Scientist: The target is a winged helix-turn-helix transcriptional regulator from the TACK group, possibly just one domain of it. The site spans helices and neighbouring strands and loop residues.

Target sequence: MVKLNKTDEKIVNTLKEAKKALTLQELADLTGEPSKKIFRSLRKLFENEIVSTQARKYSLLFEDLKAIKTKLASKGEEPDV

Starting antibody Fv: VH: QVQLVQSGAEVKKPGSSVKVSCKASGGSVDDYPISWVRQAPGQGLEWMGWILLIVDKTNYAQKFQGRVIITADESSNTAYMELNSLKSEDTAVYYCAKGPNFLDVPVSLVDPSQLEIWGQGTMVTVSS VL: DIVLTQTPLSLPVSLGDQASISCRSSQSLLDSNGITLLHWYLQKPGQSPKLLIYKVSNRFSGVPDRFSGSGSGTDFTLKISRVEAEDLGVYFCSQTTPKTPYTFGAGTKLELK

Structure prediction before any mutation:
């Protein structure tokens, strides 16, 4: 089961509040986290289909953190097609 | 500014294993992918695999699958390539090489690209 | 596997000559973003390879501007406008296309006449 860590949640909340796509550097600046940590979190969120990327900007595929946690919980119970 | 310094030459018998080290300086080994490439005497270059330590992923050329193990240790800033069940055809110079820093590529890229800085090479001779 | 065919295999030159090396790939080298993943390396005698050109035409840091790369589709060219003694050695093209093993051309030896 994939669990969100503190940095993951910071990124999600920051993207929700911004209501637009942000770059990795903008996320690092807004969260106060190191760019390497942001990279690891963004890659995890991307691989789990939580964020999308275009032109090196990142945006949420879900409305908020609650919806994301619901997806991650159900993913552990349902088989992939 | 990044330098990759490899361990010294080795002479091995068929059936044994070799583990070559590649120590990074001027940066961290988890800042970029590390690939391993070999060159048999008088021949061209052959890619063996890469490691992306920051996300704990490896990728091996199918030819070496099952015989090669690529690892890295952040605390010693060193990558390793272990080749098992050595044959005389494995006699070659083995190179480590780094790809672009991960901050210079989008997170959606899963494969490293060009090999920017190469180690000095490690000669491995396999003879009976 | 993607095959890279270099021509010529040996290129004798005089210092100051222009040199041109060809690399042809057996298939497209595009990534999902439309970037062509074809690179050039120089291996001087007794040394490890060094990156010259990446992604067709981008010179790596420290590479003199007498080196230029070009090409599209499956046909690529490395040019040296005025060969210097330090340019002698073996030139390899290489590809890093996703979801395939990385491969190299057989090499082109640039040597004095």
């Amino acid at each position: 089961m994939v669990k969100l860590n503190k940095t993951d949640e910071k990124i999600v909340n920051t993207l929700k509040e911004a209501k637009k796509a942000l770059t990795l550097q903008e996320l690092a600046d807004l969260t106060g986290e190191p760019s390497k940590k942001i990279f690891r979190s963004l890659r995890k969120l991307f691989e789990n289909e939580i964020v999308s990327t275009q032109a090196r900007k990142y945006s949420l595929l879900f409305e908020d953190l609650k919806a994301i946690k619901t997806k991650l919980a159900s993913k552990g119970e349902e088989p992939d097609v | 500014q990044v330098q990759l310094v490899q361990s010294g030459a080795e002479v091995k018998k068929p059936g044994s294993s070799v583990k070559v080290s590649c120590k990074a300086s001027g940066g961290s080994v988890d800042d970029y992918p590390i690939s391993w490439v070999r060159q048999a005497p008088g021949q061209g270059l052959e890619w063996m695999g890469w490691i992306l330590l920051i996300v704990d992923k490896t990728n091996y050329a199918q030819k070496f699958q099952g015989r090669v193990i690529i690892t890295a240790d952040e605390s010693s800033n060193t990558a390793y390539m272990e080749l098992n069940s050595l044959k005389s055809e494995d006699t070659a110079v083995y190179y480590c090489a780094k790809g672009p820093n991960f901050l210079d590529v989008p997170v959606s890229l899963v494969d490293p690209s060009q090999l920017e800085i190469w180690g000095q090479g490690t000669m491995v001779t396999v003879s009976s | 596997d993607i095959v890279l065919t270099q021509t010529p295999l040996s290129l004798p030159v005089s210092l100051g000559d222009q040199a041109s090396i060809s690399c042809r790939s057996s298939q497209s080298l595009l990534d999902s973003n439309g970037i062509t993943l074809l690179h050039w390396y120089l291996q001087k005698p007794g040394q490890s390879p060094k990156l010259l050109i990446y992604k067709v035409s981008n010179r790596f840091s420290g590479v003199p501007d007498r080196f230029s790369g070009s090409g599209s589709g499956t046909d690529f060219t490395l040019k040296i406008s005025r060969v210097e003694a330090e340019d002698l050695g073996v030139y390899f093209c290489s590809q890093t296309t996703p979801k395939t093993p990385y491969t190299f051309g057989a090499g082109t030896k640039l040597e004095l006449k």

How do they meet?

Colleague: Every structure here is computed, and each outcome reflects a model's assessment of the interface rather than a measurement. Numbering is sequential along each chain; antibody residues are labelled heavy or light, and all others are the target's.

Heavy Asp30 and heavy Asp31 in CDR-H1 form salt bridges with Lys36. CDR-H2 lies along the same helix, while heavy Val107 in CDR-H3 nestles against Phe39, Leu42, Arg43 and Tyr58.

Scientist: What does heavy Leu52→Ile do? That CDR-H2 leucine only grazes Arg43.

Colleague: It is predicted to be tolerated, without benefit, so the working design stays as it is. Isoleucine makes no lasting contact, suggesting that the original one matters little.

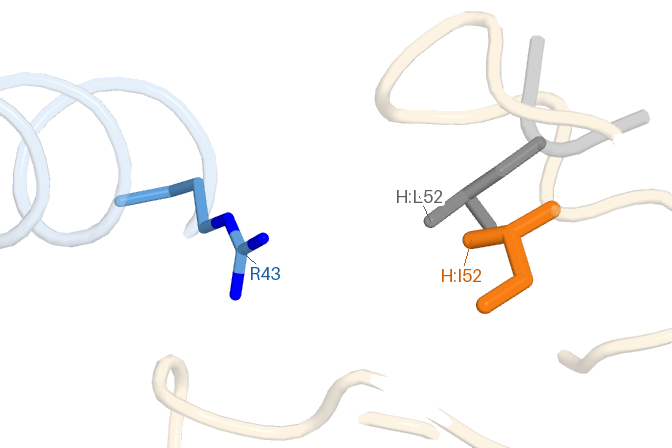
Heavy Leu52→Ile near Arg43, with the old side chain gray, the new one orange and target residues blue. Dashes in these pictures mark polar contacts in a single prediction; the text goes by what most predictions agree on, which may be fewer bonds.

Scientist: Nearby, heavy Ile54 rests against Lys36, Phe39 and Arg40. What about heavy Ile54→Ser?

Colleague: That is predicted to be damaging. No reliable pose emerges, but a small polar serine probably cannot replace isoleucine's packing against the ring and the long basic side chains.

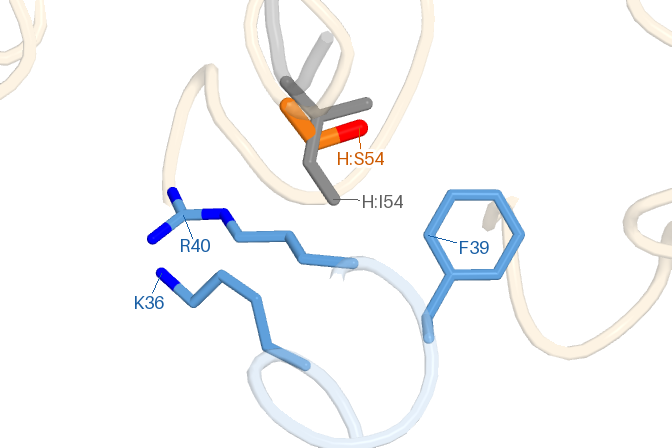
Heavy Ile54→Ser with Lys36, Phe39 and Arg40.

Scientist: And heavy Asp104→Ile, where the CDR-H3 aspartate brushes Arg56?

Colleague: The change is predicted to be damaging, and the variant's placement is uncertain. Removing a negative charge beside a basic surface may be the cost.

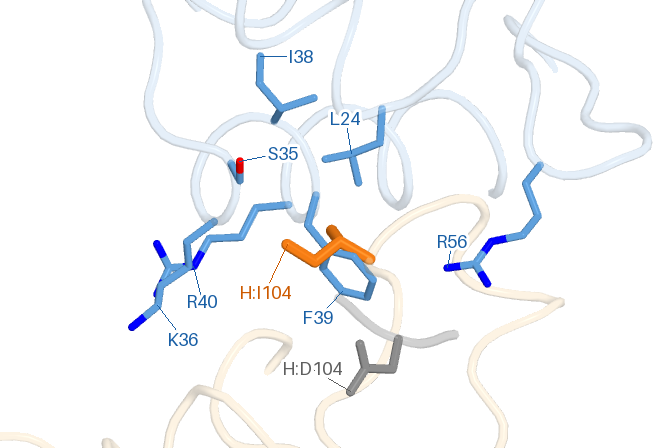
Heavy Asp104→Ile laid onto the earlier pose, with Ser35, Lys36, Phe39 and Arg56.

Scientist: Heavy Leu103 contacts Leu24 and Ser35, and its backbone hydrogen-bonds to Arg56. How does heavy Leu103→Arg fare?

Colleague: It is predicted to be advantageous and enters the working design. Arginine hydrogen-bonds to Ser35, and heavy Asp104 gains a backbone hydrogen bond to Arg56. A long polar side chain seems to suit the serine hydroxyl better than leucine does.

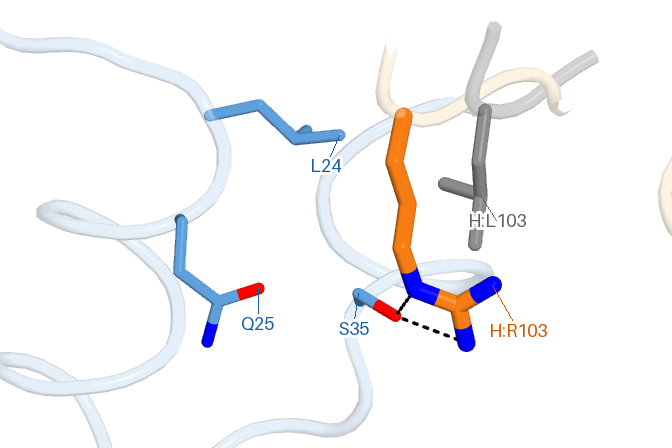
Heavy Leu103→Arg with Leu24, Gln25 and Ser35.

Scientist: What of heavy Ile54→Asp? The isoleucine still meets Lys36, Phe39 and Arg40, now with a backbone hydrogen bond to Arg40.

Colleague: This is predicted to be severely damaging, with no dependable pose. Despite the basic neighbours, charge apparently cannot substitute for nonpolar packing here.

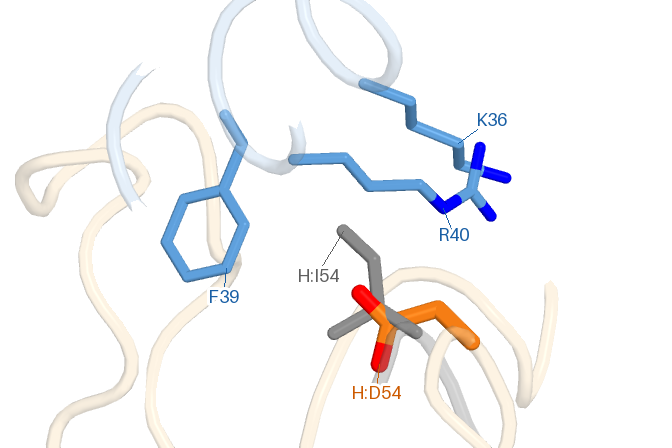
Heavy Ile54→Asp laid onto the earlier pose, with Lys36, Phe39 and Arg40.

Scientist: In CDR-H3, heavy Val105 lightly touches Phe39, Arg56 and Tyr58. What follows from heavy Val105→Trp?

Colleague: A damaging effect is predicted. Tryptophan does lie against Phe39, so the contacts alone don't explain it; the rings may be too bulky for the loop.

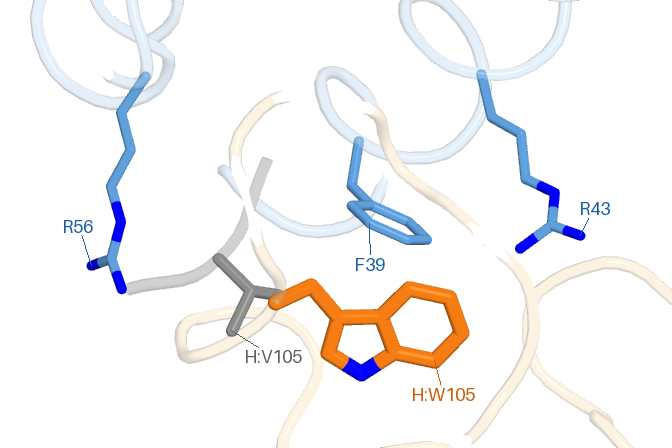
Heavy Val105→Trp with Phe39, Arg43 and Arg56.

Scientist: Next door, heavy Pro106 leans on Arg56. How about heavy Pro106→Asp?

Colleague: That is predicted to be strongly advantageous, and the working design adopts it. Aspartate sits against Thr53 and Arg56, hydrogen-bonding to Thr53 and the Arg56 backbone. Proline's side chain can accept no such bonds, which probably explains the gain. The loop's own backbone bond to Arg56 also moves from heavy Asp104 to heavy Arg103.

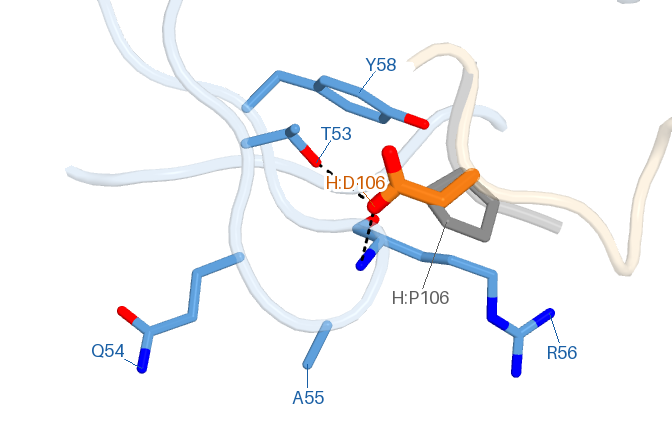
Heavy Pro106→Asp with Thr53, Ala55 and Arg56.

Scientist: Further along, heavy Ser108 touches Phe46. What does heavy Ser108→Thr do?

Colleague: It is predicted to be damaging. Threonine still reaches Phe46, but heavy Val107 loses its contact there. Heavy Asp106 loses its bond to the Arg56 backbone, and heavy Asp104 trades the salt bridge it now has with Arg56 for a backbone bond. The added methyl may displace the loop.

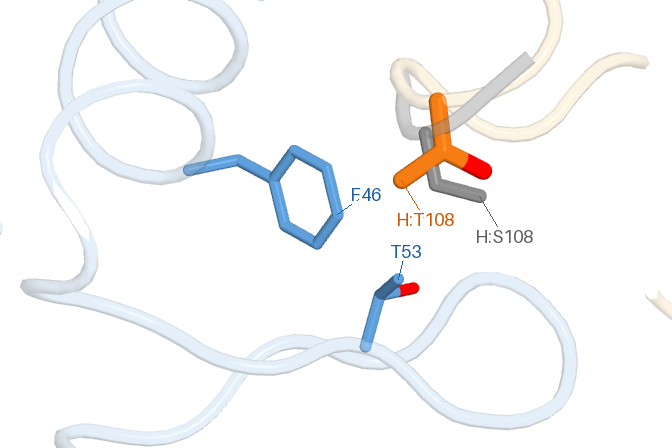
Heavy Ser108→Thr with Phe46 and Thr53.

Scientist: Heavy Phe102 in CDR-H3 covers Leu24, Ser35, Lys36 and Phe39. What happens with heavy Phe102→Met?

Colleague: The prediction is that it is highly damaging. Methionine retains only Phe39, and packing elsewhere in the loop slips, although heavy Glu74 gains a salt bridge with Lys36. A flexible chain probably cannot match the ring's broad face.

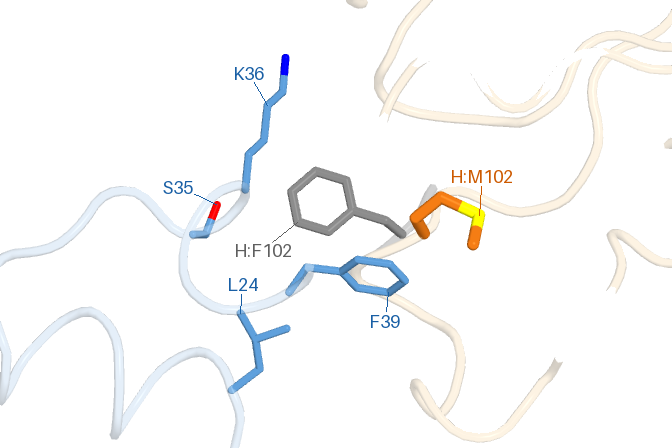
Heavy Phe102→Met with Leu24, Ser35, Lys36 and Phe39.

Scientist: And heavy Ile54→Val, back at the contact with Lys36, Phe39 and Arg40?

Colleague: Valine is predicted to be damaging. It keeps the same partners and backbone bond, so the contacts offer no clear cause. Being a carbon smaller, it may fit less snugly.

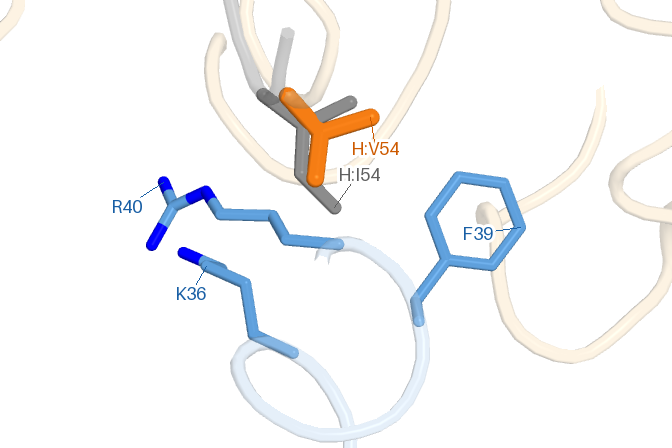
Heavy Ile54→Val with Lys36, Phe39 and Arg40.

Scientist: Heavy Phe102→Pro replaces the ring lying across Leu24, Ser35, Lys36 and Phe39. With what result?

Colleague: It is predicted to be severely damaging. Proline meets only Phe39. Heavy Arg103 settles against the helix but loses its backbone bond to Arg56, and heavy Asp104 loses its salt bridge. Less surface and a constrained backbone could both contribute.

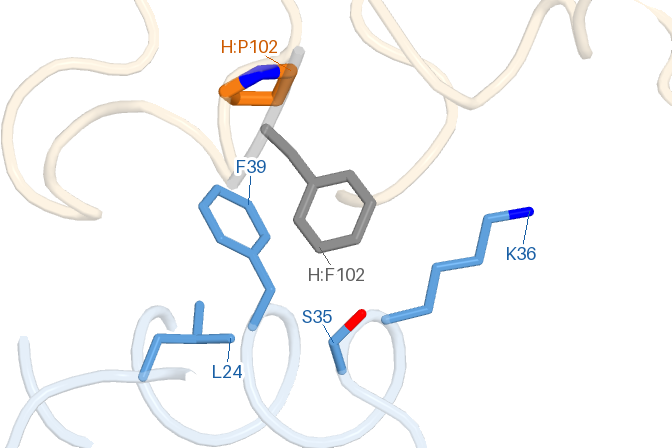
Heavy Phe102→Pro with Leu24, Ser35, Lys36 and Phe39.

Scientist: Heavy Arg103 hydrogen-bonds to Ser35 and, through its backbone, to Arg56. What about heavy Arg103→Tyr?

Colleague: A strongly damaging effect is predicted. Tyrosine rests on Ser35 and Lys36 without either bond, and the heavy Asp104 salt bridge disappears, though heavy Glu74 pairs with Lys36. The rigid ring probably cannot position a donor as arginine does.

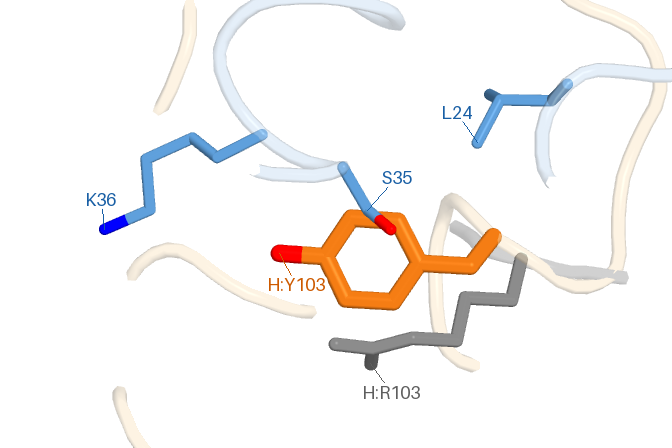
Heavy Arg103→Tyr with Leu24, Ser35 and Lys36.

Scientist: How does heavy Phe102→Lys fare on the patch formed by Leu24, Ser35, Lys36 and Phe39?

Colleague: It is predicted to be very damaging. Lysine merely skims Phe39, while heavy Asp30, heavy Asp31 and heavy Ile54 each lose an interaction with Lys36. Charge repulsion may compound the loss of the ring.

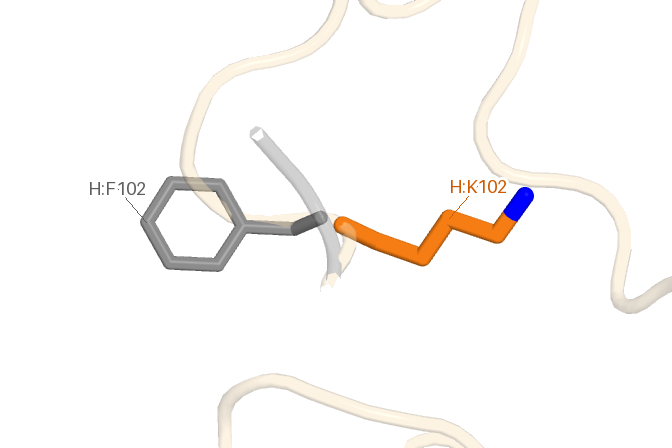
Heavy Phe102→Lys, with the earlier binder laid onto the new pose.

Scientist: Heavy Asp104 has its salt bridge with Arg56. What comes of heavy Asp104→Leu?

Colleague: This change is predicted to be highly damaging. Leucine lies against Ser35, Lys36 and Phe39 instead, while heavy Phe102 loses Leu24 and Ser35, and heavy Ile54 no longer packs against Arg40. The aspartate may help orient the loop, which would fit the isoleucine result here too.

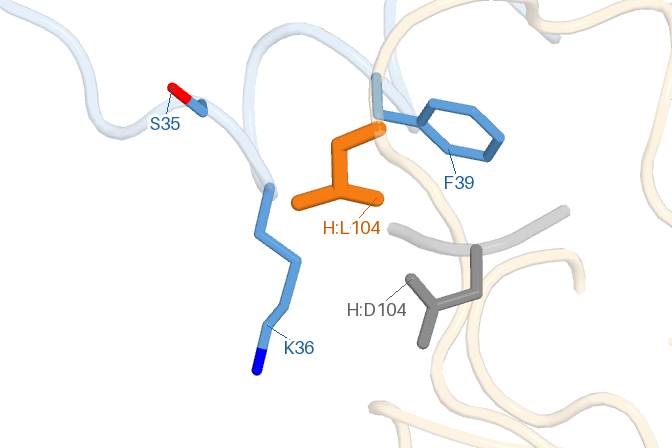
Heavy Asp104→Leu with Ser35, Lys36 and Phe39, the earlier binder laid onto the new pose.

Scientist: And heavy Arg103→Ser, at the residue bonded to Ser35 and Arg56?

Colleague: Serine is predicted to be severely damaging. It only brushes Arg56 and is presumably too short to reach Ser35. Heavy Asp30 also loses its salt bridge with Arg40, and heavy Phe102 its contact with Leu24.

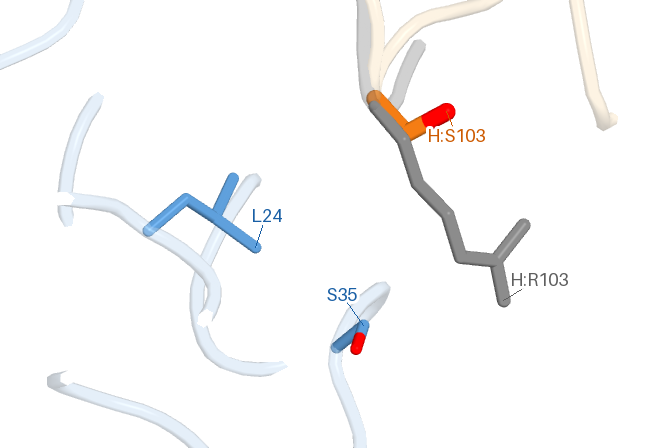
Heavy Arg103→Ser with Leu24 and Ser35.

Scientist: Heavy Asp106 hydrogen-bonds to Thr53 and the Arg56 backbone. What does heavy Asp106→Phe bring?

Colleague: It is predicted to be strongly damaging. The ring contacts Ala55 and Arg56 but makes neither bond, and heavy Val107 loses its backbone bond to Arg43. Packing seems a poor replacement for hydrogen bonding here.

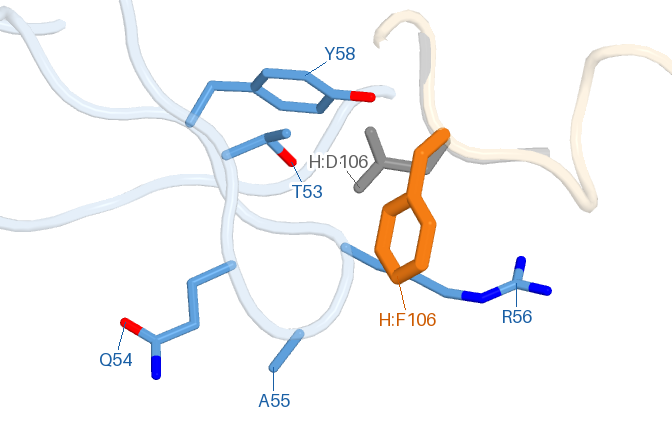
Heavy Asp106→Phe with Thr53, Ala55 and Arg56.

Scientist: What about heavy Val105→Ile, where valine just reaches Phe39, Arg56 and Tyr58?

Colleague: Predicted to be advantageous, it joins the working design. Isoleucine packs against Phe39, heavy Leu109 meets Arg43, and light Asn33 in CDR-L1 touches Ala55 and hydrogen-bonds to its backbone, though heavy Asp30 loses packing with Lys36. Since tryptophan also reaches Phe39, the benefit probably lies in doing so with little added bulk.

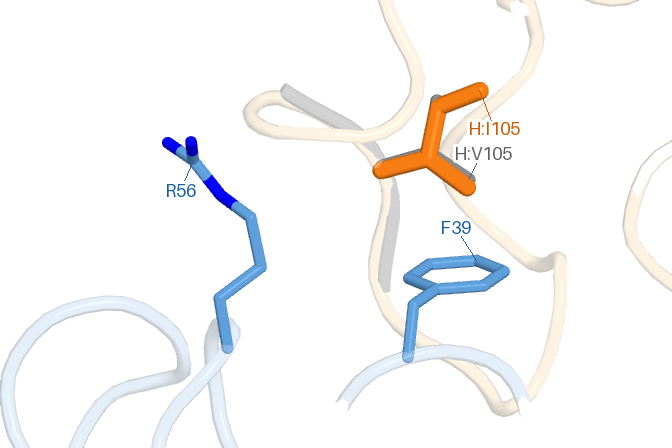
Heavy Val105→Ile with Phe39 and Arg56.

Scientist: And heavy Asp106→Met, replacing the aspartate bonded to Thr53 and Arg56?

Colleague: That is predicted to be very damaging. Methionine finds no stable partner, and heavy Val107 loses its bond to Tyr58, light Asn33 its bond to Ala55, and heavy Leu109 its contact with Arg43. This suggests that the aspartate steadies the surrounding interface.

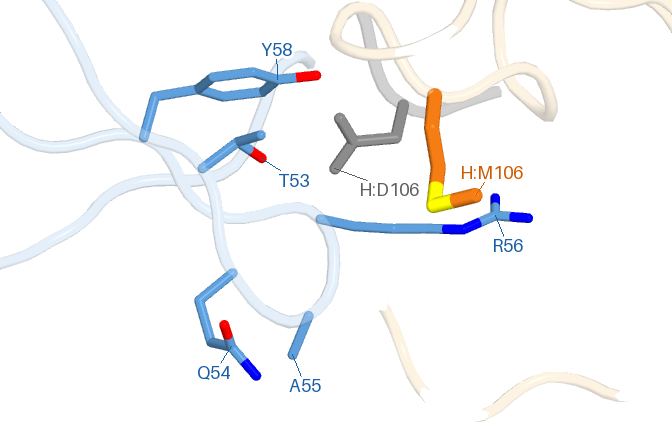
Heavy Asp106→Met with Thr53, Ala55 and Arg56.

Scientist: Which design comes out best overall?

Colleague: The one carrying heavy Leu103→Arg + heavy Val105→Ile + heavy Pro106→Asp, a combination predicted to be strongly advantageous over the start, with a confidently modelled interface.

Final sequence: VH: QVQLVQSGAEVKKPGSSVKVSCKASGGSVDDYPISWVRQAPGQGLEWMGWILLIVDKTNYAQKFQGRVIITADESSNTAYMELNSLKSEDTAVYYCAKGPNFRDIDVSLVDPSQLEIWGQGTMVTVSS VL: DIVLTQTPLSLPVSLGDQASISCRSSQSLLDSNGITLLHWYLQKPGQSPKLLIYKVSNRFSGVPDRFSGSGSGTDFTLKISRVEAEDLGVYFCSQTTPKTPYTFGAGTKLELK

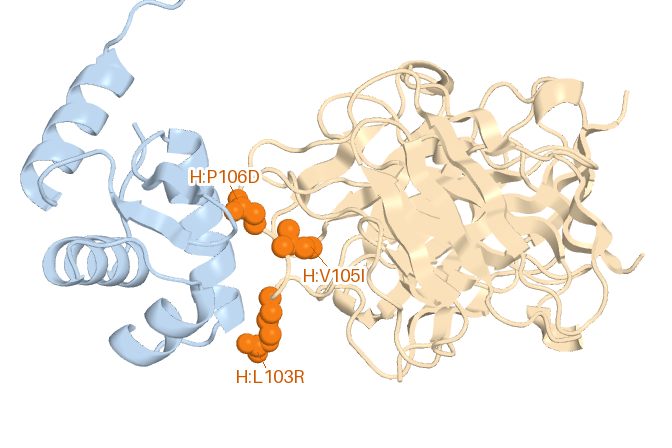
The final complex, with the target pale blue, the binder pale orange and the changed side chains as orange spheres.

Scientist: So what does this target want from a binder?

Colleague: The predictions favor well-fitted nonpolar side chains around Phe39: an aromatic ring at heavy 102 and isoleucines at heavy 54 and 105. Around these they favor specific polar partners: arginine at heavy 103 for Ser35, aspartate at heavy 104 for the charge of Arg56, and aspartate at heavy 106 for Thr53 and the Arg56 backbone. Heavy Val107 and the CDR-H1 aspartates also carry the modelled interface, though no variant tests them.

They argue against shrinking heavy 54 or making it polar, losing the ring at heavy 102, putting tyrosine or serine at heavy 103, and making heavy 104 or 106 hydrophobic. Extra bulk needs care too: they prefer isoleucine to tryptophan at heavy 105, and serine to threonine at heavy 108.